# Changes to a nanobody against CsgE

The target is curli production assembly/transport component CsgE from *Alcanivorax*.

Target sequence: MWRAPRTALCITALFCLPPPATAQNEMDMGLVVDQTISPVGKRFYQQFSSERHYLFPDTPFTVAIYEQPSARSGSIITIKAFDTPLKRFVLSFAYHWDDDRVQALVRAVEIEVRRLKLNSLLVNNPDLAKDGY

Starting nanobody, numbered sequentially along its chain: QVQLQESGGGLVQAGGSLRLSCAASGTIPYIETMGWYRQAPGKEREFVAAISRSGGANYADSVKGRFTISRDNAKNTVYLQMNSLKPEDTAVYYCAVIVTDPETFESREYWGQGTQVTVSS

Here is the predicted structure of the unmutated complex.
């Protein structure tokens, strides 16, 4: 019972599967929409997006990052979901947040996105709030 | 509420040095960023240097290599060492801090009254 030539070529077919990250990126993915303007804003967007992908790779919720430049000390960042502001803060010209701080922001945003979605479902579908629905 | 007190300004000849200090006082839960801005007569206020709580510093291109920013977190004080001063460095220098709430991420900016730096040729 020797089947080495047929089974050996099947190993190369396993490497023809799409990479897990590529397949996961196409399935049920929320986006982080970049509406930043300045180089510091772009750095924040990249870091936020990277940490969100790490923490919540399967999130279905899209968030958008907006930047309003300020003439004083930096920019005002607004993070929105469903056209609703979730977080708003000053991003200074000396932007340097470590990954743990960005992760804390990502977690806070994800909590608020999920609350906003749940509240929308309960208002629009009150039977979902009943026991046994 | 944060109050800022700048010191160290004055008159200096070109090529000389000055060291600015700014102490923050009052109810200060968390100072994220401390920095220096300047405004020459007839010009808009411009960024000079800023330093994050962790020590990451950023400089305007016009001052890189000549100015050094540092901070003492225990004293809530920021310093600007200004070397190789030029007449174009003449301005009112303003201390600024950004206080950020670590839970809500809301931020506030606080500004000092400014200190005059004059560089004569």
């Amino acid at each position: 019972m020797w089947r080495a030539p047929r089974t050996a070529l099947c190993i190369t077919a396993l490497f023809c599967l799409p990479p897990p990250a590529t397949a996961q990126n196409e399935m049920d993915m929320g986006l982080v929409v970049d509406q930043t303007i300045s180089p510091v804003g772009k750095r924040f967007y990249q870091q936020f997006s990277s940490e969100r992908h790490y923490l919540f790779p399967d999130t279905p919720f899209t968030v958008a990052i907006y930047e309003q430049p300020s003439a004083r000390s930096g920019s005002i960042i607004t993070i929105k979901a469903f056209d609703t502001p979730l977080k708003r803060f000053v991003l200074s010209f000396a932007y340097h947040w470590d990954d743990d701080r960005v992760q804390a922001l990502v977690r806070a945003v994800e909590i608020e996105v999920r609350r906003l979605k749940l509240n929308s479902l309960l208002v629009n579908n009150p039977d979902l709030a009943k026991d046994g629905y | 509420q944060v109050q800022l007190q700048e010191s160290g300004g004055g008159l200096v000849q070109a090529g000389g040095s000055l060291r600015l200090s700014c102490a923050a006082s009052g109810t200060i839960p968390y100072i994220e960023t401390m920095g220096w801005y300047r405004q020459a007569p007839g010009k808009e206020r411009e960024f000079v240097a800023a330093i994050s709580r962790s020590g990451g510093a950023n400089y305007a291109d016009s001052v890189k290599g000549r100015f050094t920013i540092s901070r003492d977190n225990a004293k809530n004080t920021v310093y600007l060492q200004m070397n190789s001063l030029k007449p174009e460095d003449t301005a009112v220098y303003y201390c600024a801090v950004i206080v950020t709430d670590p839970e809500t991420f809301e931020s506030r900016e606080y500004w000092g009254q400014g200190t005059q730096v004059t560089v004569s040729s």

All structures and binding effects here are computed predictions, not experimental measurements.

## Glutamate 106 to alanine and serine 107 to phenylalanine

This CDR3 mutant is predicted to bind far more weakly than the starting design, which remains the running best. Binder Ser107 originally hydrogen-bonds to the backbone of target Val90, while binder Glu106 only grazes target Arg88. The mutant cannot be placed reliably. Phenylalanine lacks serine's hydroxyl, but either change could be responsible.

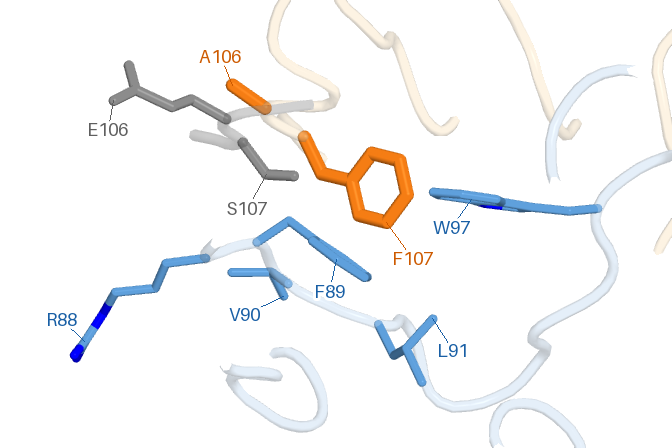
Glutamate 106 to alanine and serine 107 to phenylalanine, old side chains gray and new orange, near target Arg88 and Val90 in blue. The close-ups each come from a single predicted structure, whose polar contacts are dashed; the text follows the consensus of the predictions, so the two can differ.

## Glycine 56 to tyrosine and threonine 100 to methionine

Predicted affinity rises sharply, and both changes are carried forward. In CDR2, Gly56 has no lasting partner, whereas tyrosine lies against target Ala94 and His96. In CDR3, Thr100 merely brushes target Arg101, whereas methionine reaches target Phe89 and Trp97. Burying more surface probably outweighs binder Asn58's lost contact with target Ala94, though the contributions cannot be separated.

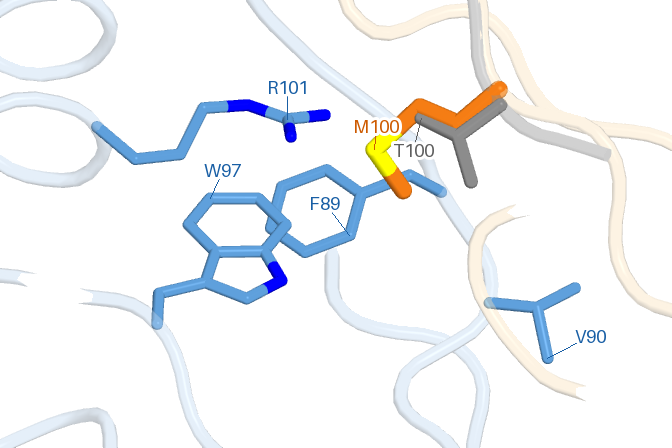
Threonine 100 to methionine, near target Phe89, Trp97 and Arg101.

## Isoleucine 51 to valine

Predicted affinity is essentially unchanged, and the running best keeps isoleucine. Either side chain at this CDR2 position only skims target Ala94, so shortening it probably matters little.

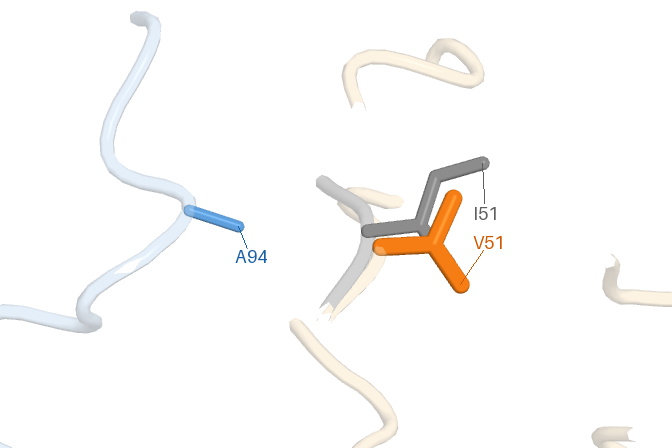
Isoleucine 51 to valine, beside target Ala94.

## Glutamate 109 to glycine

This mutant is expected to be a much weaker binder and is dropped. Glu109 in CDR3 hydrogen-bonds to target Ser73 and rests against both it and Val90. With glycine, no dependable binding arrangement emerges, plausibly because the side chain disappears and the backbone loosens.

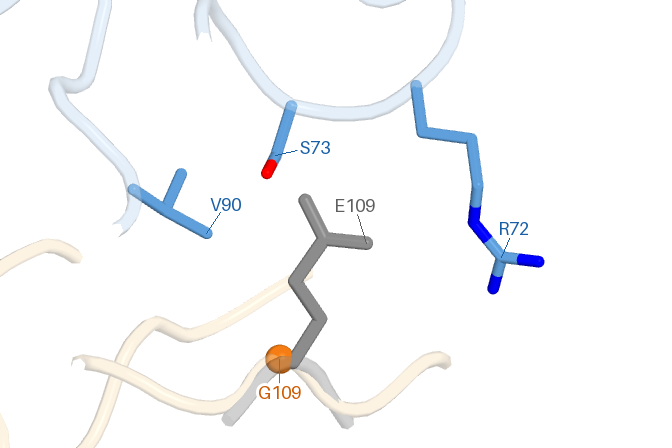
Glutamate 109 to glycine, overlaid on the earlier pose near target Ser73 and Val90.

## Alanine 50 to isoleucine and serine 107 to glutamate

Predicted affinity falls steeply, so neither change stays. Ala50 in CDR2 hardly meets target Ala94, while binder Ser107 touches target Phe89 and bonds to the Val90 backbone. The mutant's placement is uncertain. Glutamate cannot donate a hydrogen bond as serine can, although isoleucine's bulk could also contribute.

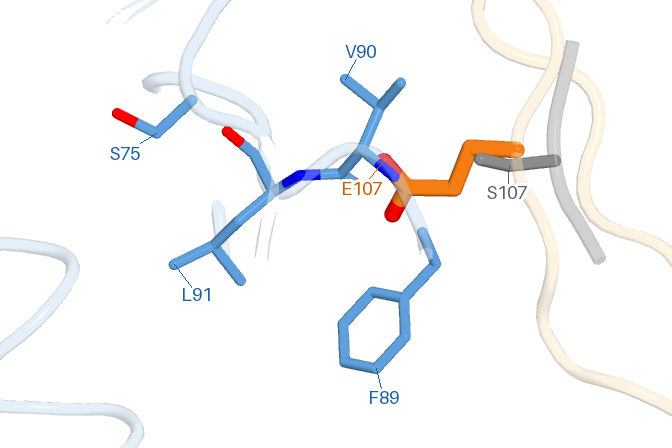
Serine 107 to glutamate, overlaid on the earlier pose near target Phe89 and Val90.

## Isoleucine 98 to asparagine and phenylalanine 105 to glutamate

The mutant is predicted to bind far more weakly and is set aside. In CDR3, Ile98 covers target Val90 and Ser92, and Phe105 nestles against target Trp97, Ala104 and Leu105. Polar replacements probably suit these largely hydrophobic surfaces poorly, but there is no reliable modelled complex to inspect.

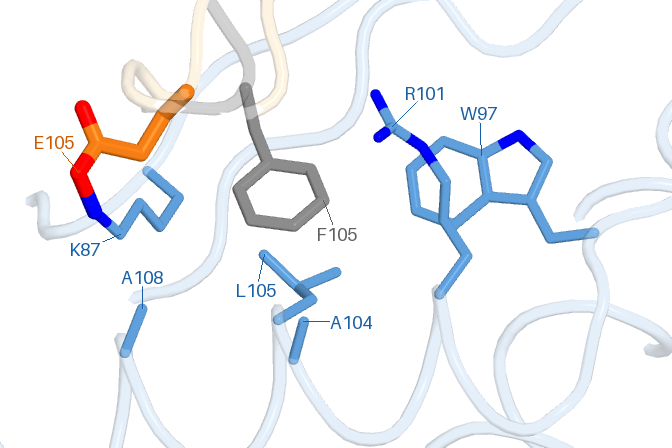
Phenylalanine 105 to glutamate, near target Trp97, Ala104 and Leu105.

## Serine 107 to arginine

Predicted affinity falls a long way, and serine stays. Its fit against target Phe89 and the Val90 backbone gives way to an uncertain placement. This change isolates binder position 107, and the phenylalanine and glutamate mutants fit the same inference: the site favors a small hydrogen-bonding residue.

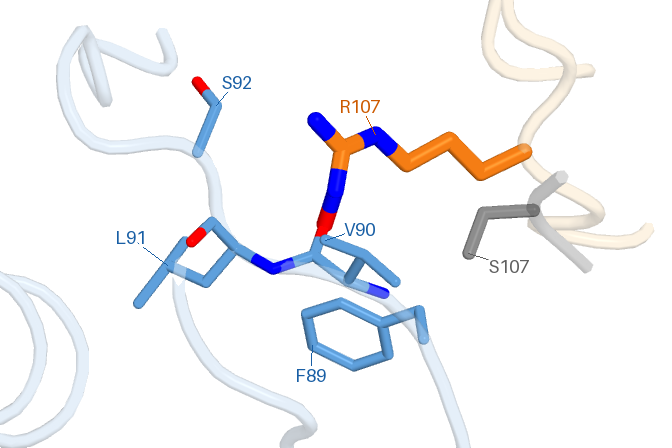
Serine 107 to arginine, near target Phe89 and Val90.

## Phenylalanine 105 to tyrosine

A much weaker binder is expected, so phenylalanine remains. Tyrosine keeps target Trp97 and Leu105, trades Ala104 for Phe89, and hydrogen-bonds to the Arg101 backbone. Elsewhere, binder Ser107 gains packing against target Val90, but binder Thr104 loses its backbone hydrogen bond to target Lys87. Accommodating the hydroxyl may shift the loop at a cost the new bond cannot repay.

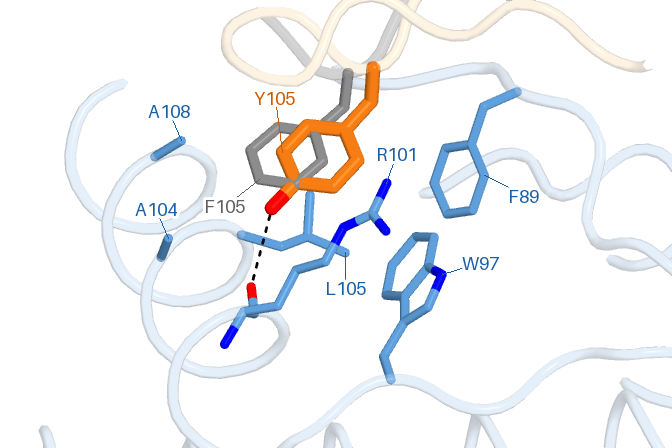
Phenylalanine 105 to tyrosine, near target Phe89, Trp97 and Arg101.

## Glutamate 32 to glutamine

This mutant is predicted to bind much more weakly and is discarded. Glu32 in CDR1 forms a salt bridge with target Arg101 and a hydrogen bond with Trp97. Glutamine is similar in shape but neutral, and yields no trustworthy complex, suggesting that the charge matters.

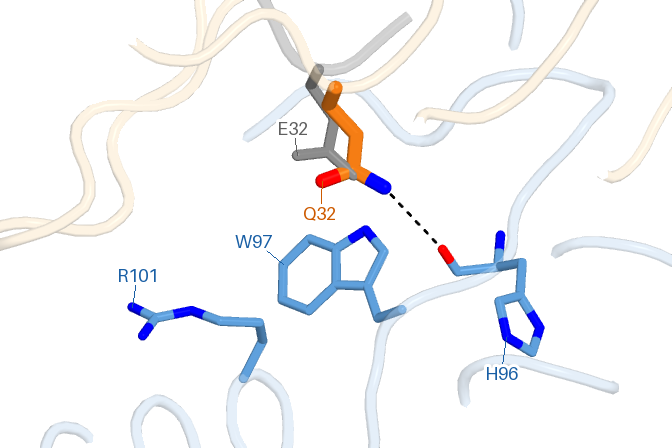
Glutamate 32 to glutamine, near target Trp97 and Arg101.

## Serine 52 to phenylalanine and threonine 104 to glutamine

Predicted affinity falls heavily, and the running best stands. Ser52 in CDR2 lightly touches target Ala94, and Thr104 in CDR3 makes a backbone hydrogen bond with target Lys87. The mutant finds no convincing position. Crowding by the ring or a disturbed CDR3 could each explain this.

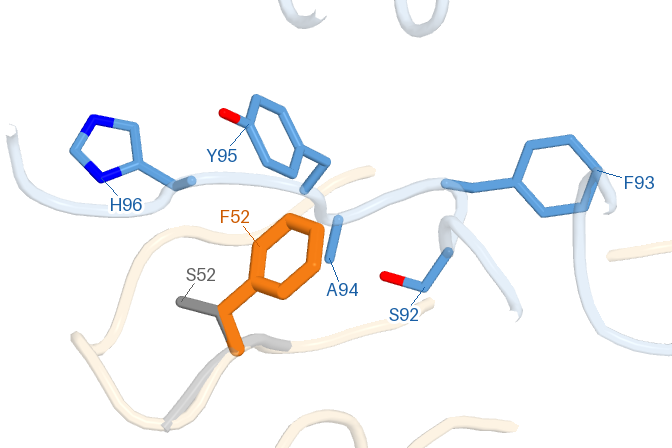
Serine 52 to phenylalanine, overlaid on the earlier pose near target Ala94.

## Phenylalanine 105 to tryptophan

The mutant is expected to be a weaker binder and is not kept. Tryptophan retains phenylalanine's partners and adds target Lys87 and Arg101. As with tyrosine, binder Ser107 gains packing against target Val90 while binder Thr104 loses its bond to target Lys87. A larger ring apparently touches more yet fits the loop less well.

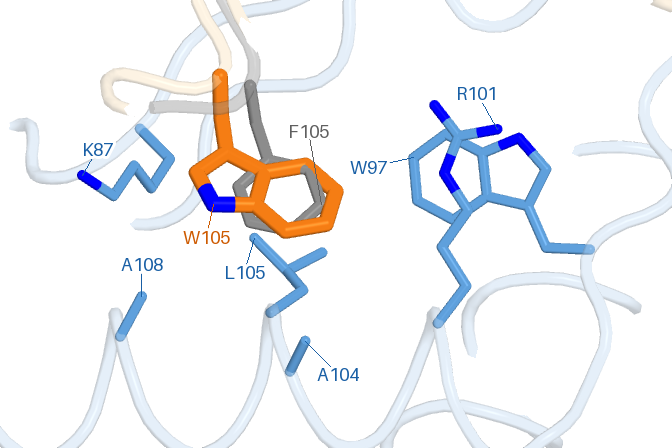
Phenylalanine 105 to tryptophan, near target Lys87, Trp97 and Leu105.

## Tyrosine 56 to histidine

Predicted affinity falls, so tyrosine stays. Histidine still meets target His96 but loses Ala94, suggesting that the smaller, more polar ring covers this target loop less effectively.

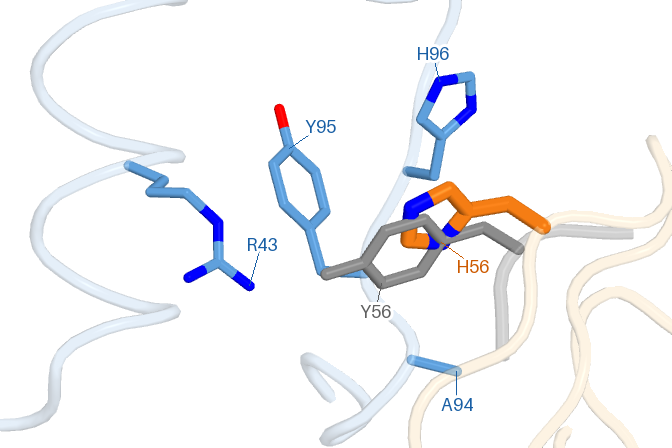
Tyrosine 56 to histidine, near target Ala94 and His96.

## Threonine 33 to serine

This CDR1 mutant is predicted to bind more tightly and becomes the running best. Serine preserves the hydrogen bond to target Ser92 while giving up threonine's packing there. Removing the methyl group may ease the bond's geometry, though the contacts alone do not explain the gain.

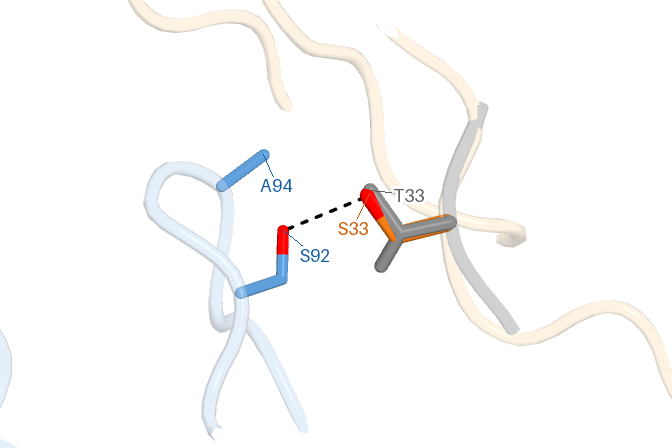
Threonine 33 to serine, near target Ser92 and Ala94.

## Serine 54 to proline and isoleucine 98 to phenylalanine

Predicted affinity falls sharply, and both changes are dropped. Proline loses serine's faint contact with target His96. Phenylalanine keeps target Ser73 and Ser92 but loses Val90, and binder Tyr56 parts from target Ala94. A stiffened CDR2, an ill-fitting ring in CDR3, or both could be responsible.

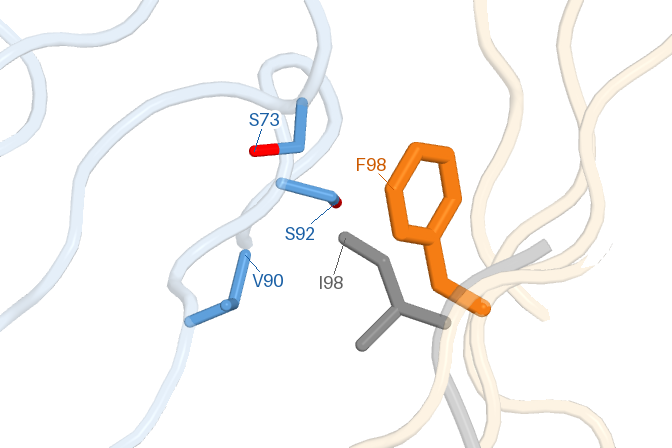
Isoleucine 98 to phenylalanine, near target Ser73, Val90 and Ser92.

## Tyrosine 30 to aspartate and tyrosine 56 to tryptophan

The mutant is predicted to bind about as tightly, leaving the running best unchanged. Tyr30 in CDR1 touches and hydrogen-bonds to target Arg101, whereas aspartate has no stable partner. Tryptophan covers target Ala94 and His96 just as tyrosine does. Both changes may be tolerated, or their effects may cancel.

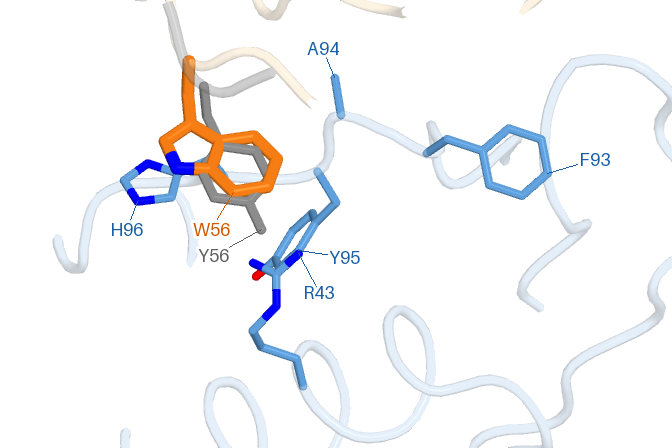
Tyrosine 56 to tryptophan, near target Ala94 and His96.

## Serine 52 to arginine

A far weaker binder is expected, and serine is retained. Its marginal contact with target Ala94 gives way to an unreliable placement. Together with the earlier phenylalanine mutant, this suggests that binder position 52 has little spare room.

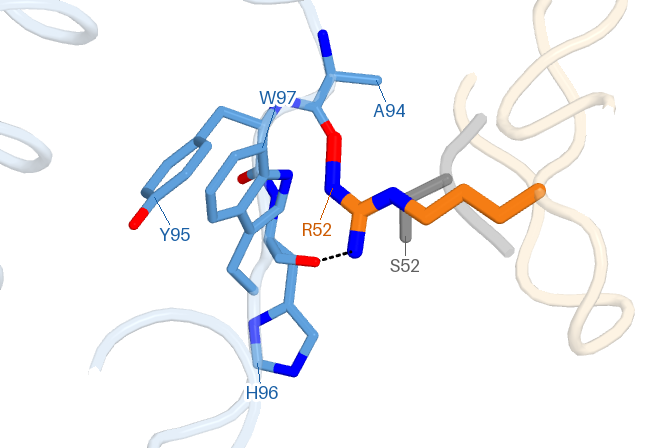
Serine 52 to arginine, near target Ala94 and His96.

## Tyrosine 30 to arginine and arginine 53 to glycine

Predicted affinity rises, and both changes join the running best. Binder Arg30 replaces tyrosine's hydrogen bond and packing with a positive charge near target Arg101, normally a repulsive arrangement. Neither residue at position 53 in CDR2 holds a lasting target contact. The contacts do not explain this gain, and neither change can be credited alone.

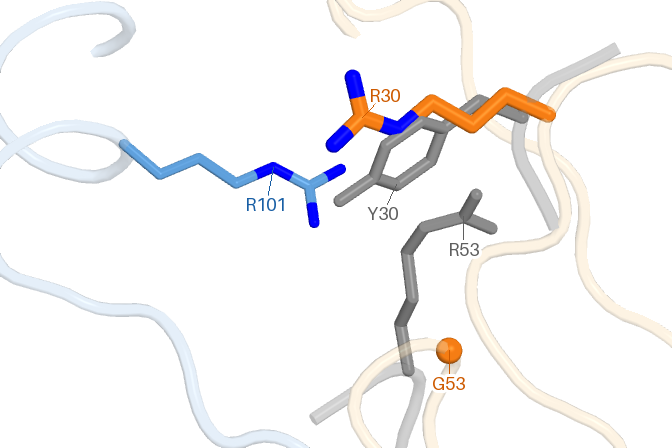
Tyrosine 30 to arginine and arginine 53 to glycine, with target Arg101.

## Asparagine 58 to aspartate and phenylalanine 105 to valine

This mutant is predicted to bind far more weakly and is not adopted. Asn58 in CDR2 hydrogen-bonds to the backbone of target Phe93, and binder Phe105 contacts target Trp97, Ala104 and Leu105. The new arrangement is uncertain, but aspartate lacks asparagine's donor group, and valine may be too short.

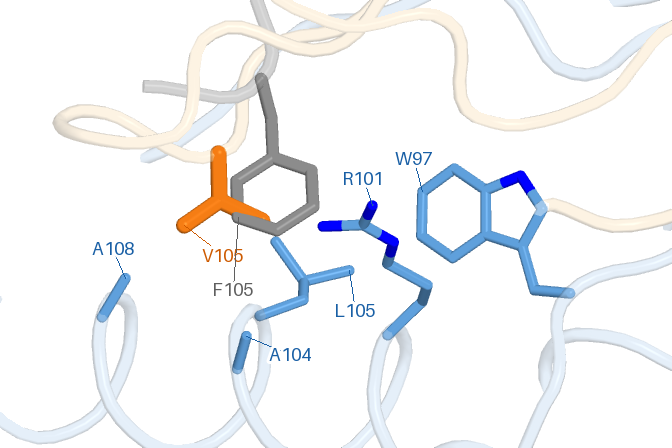
Phenylalanine 105 to valine, near target Trp97, Ala104 and Leu105.

## The overall best design

The best design combines tyrosine 30 to arginine, threonine 33 to serine, arginine 53 to glycine, glycine 56 to tyrosine and threonine 100 to methionine. It is expected to be a much stronger binder than the starting design, and its interface is modelled with confidence.

Final sequence: QVQLQESGGGLVQAGGSLRLSCAASGTIPRIESMGWYRQAPGKEREFVAAISGSGYANYADSVKGRFTISRDNAKNTVYLQMNSLKPEDTAVYYCAVIVMDPETFESREYWGQGTQVTVSS

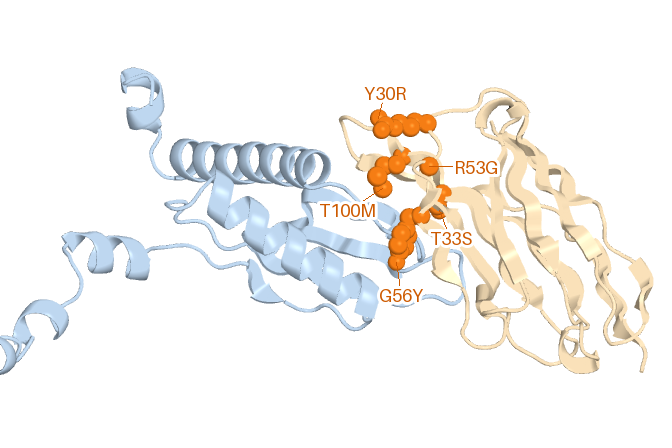
The final complex, with the target pale blue, the binder pale orange and changed side chains as orange spheres.

## What CsgE wants from a binder

The predictions favor a closely fitted hydrophobic CDR3: Ile98 against target Val90, Met100 against target Phe89 and Trp97, and Phe105 against target Trp97, Ala104 and Leu105. They also favor a large aromatic ring at binder position 56, spanning target Ala94 and His96. Framework residues Tyr37, Phe47 and Trp111 together cover target Arg72, Ser73 and Phe93, but their importance is untested.

The favored polar partners are binder Glu32 for target Arg101, binder Ser33 for target Ser92, binder Ser107 for the target Val90 backbone, and binder Glu109 for target Ser73. Binder Asn58 and Thr104 add backbone-directed hydrogen bonds.

The predictions argue against bulk at binder positions 52 and 107, neutralizing Glu32, removing the Glu109 side chain, and replacing Phe105, even with another aromatic residue that touches more of the target.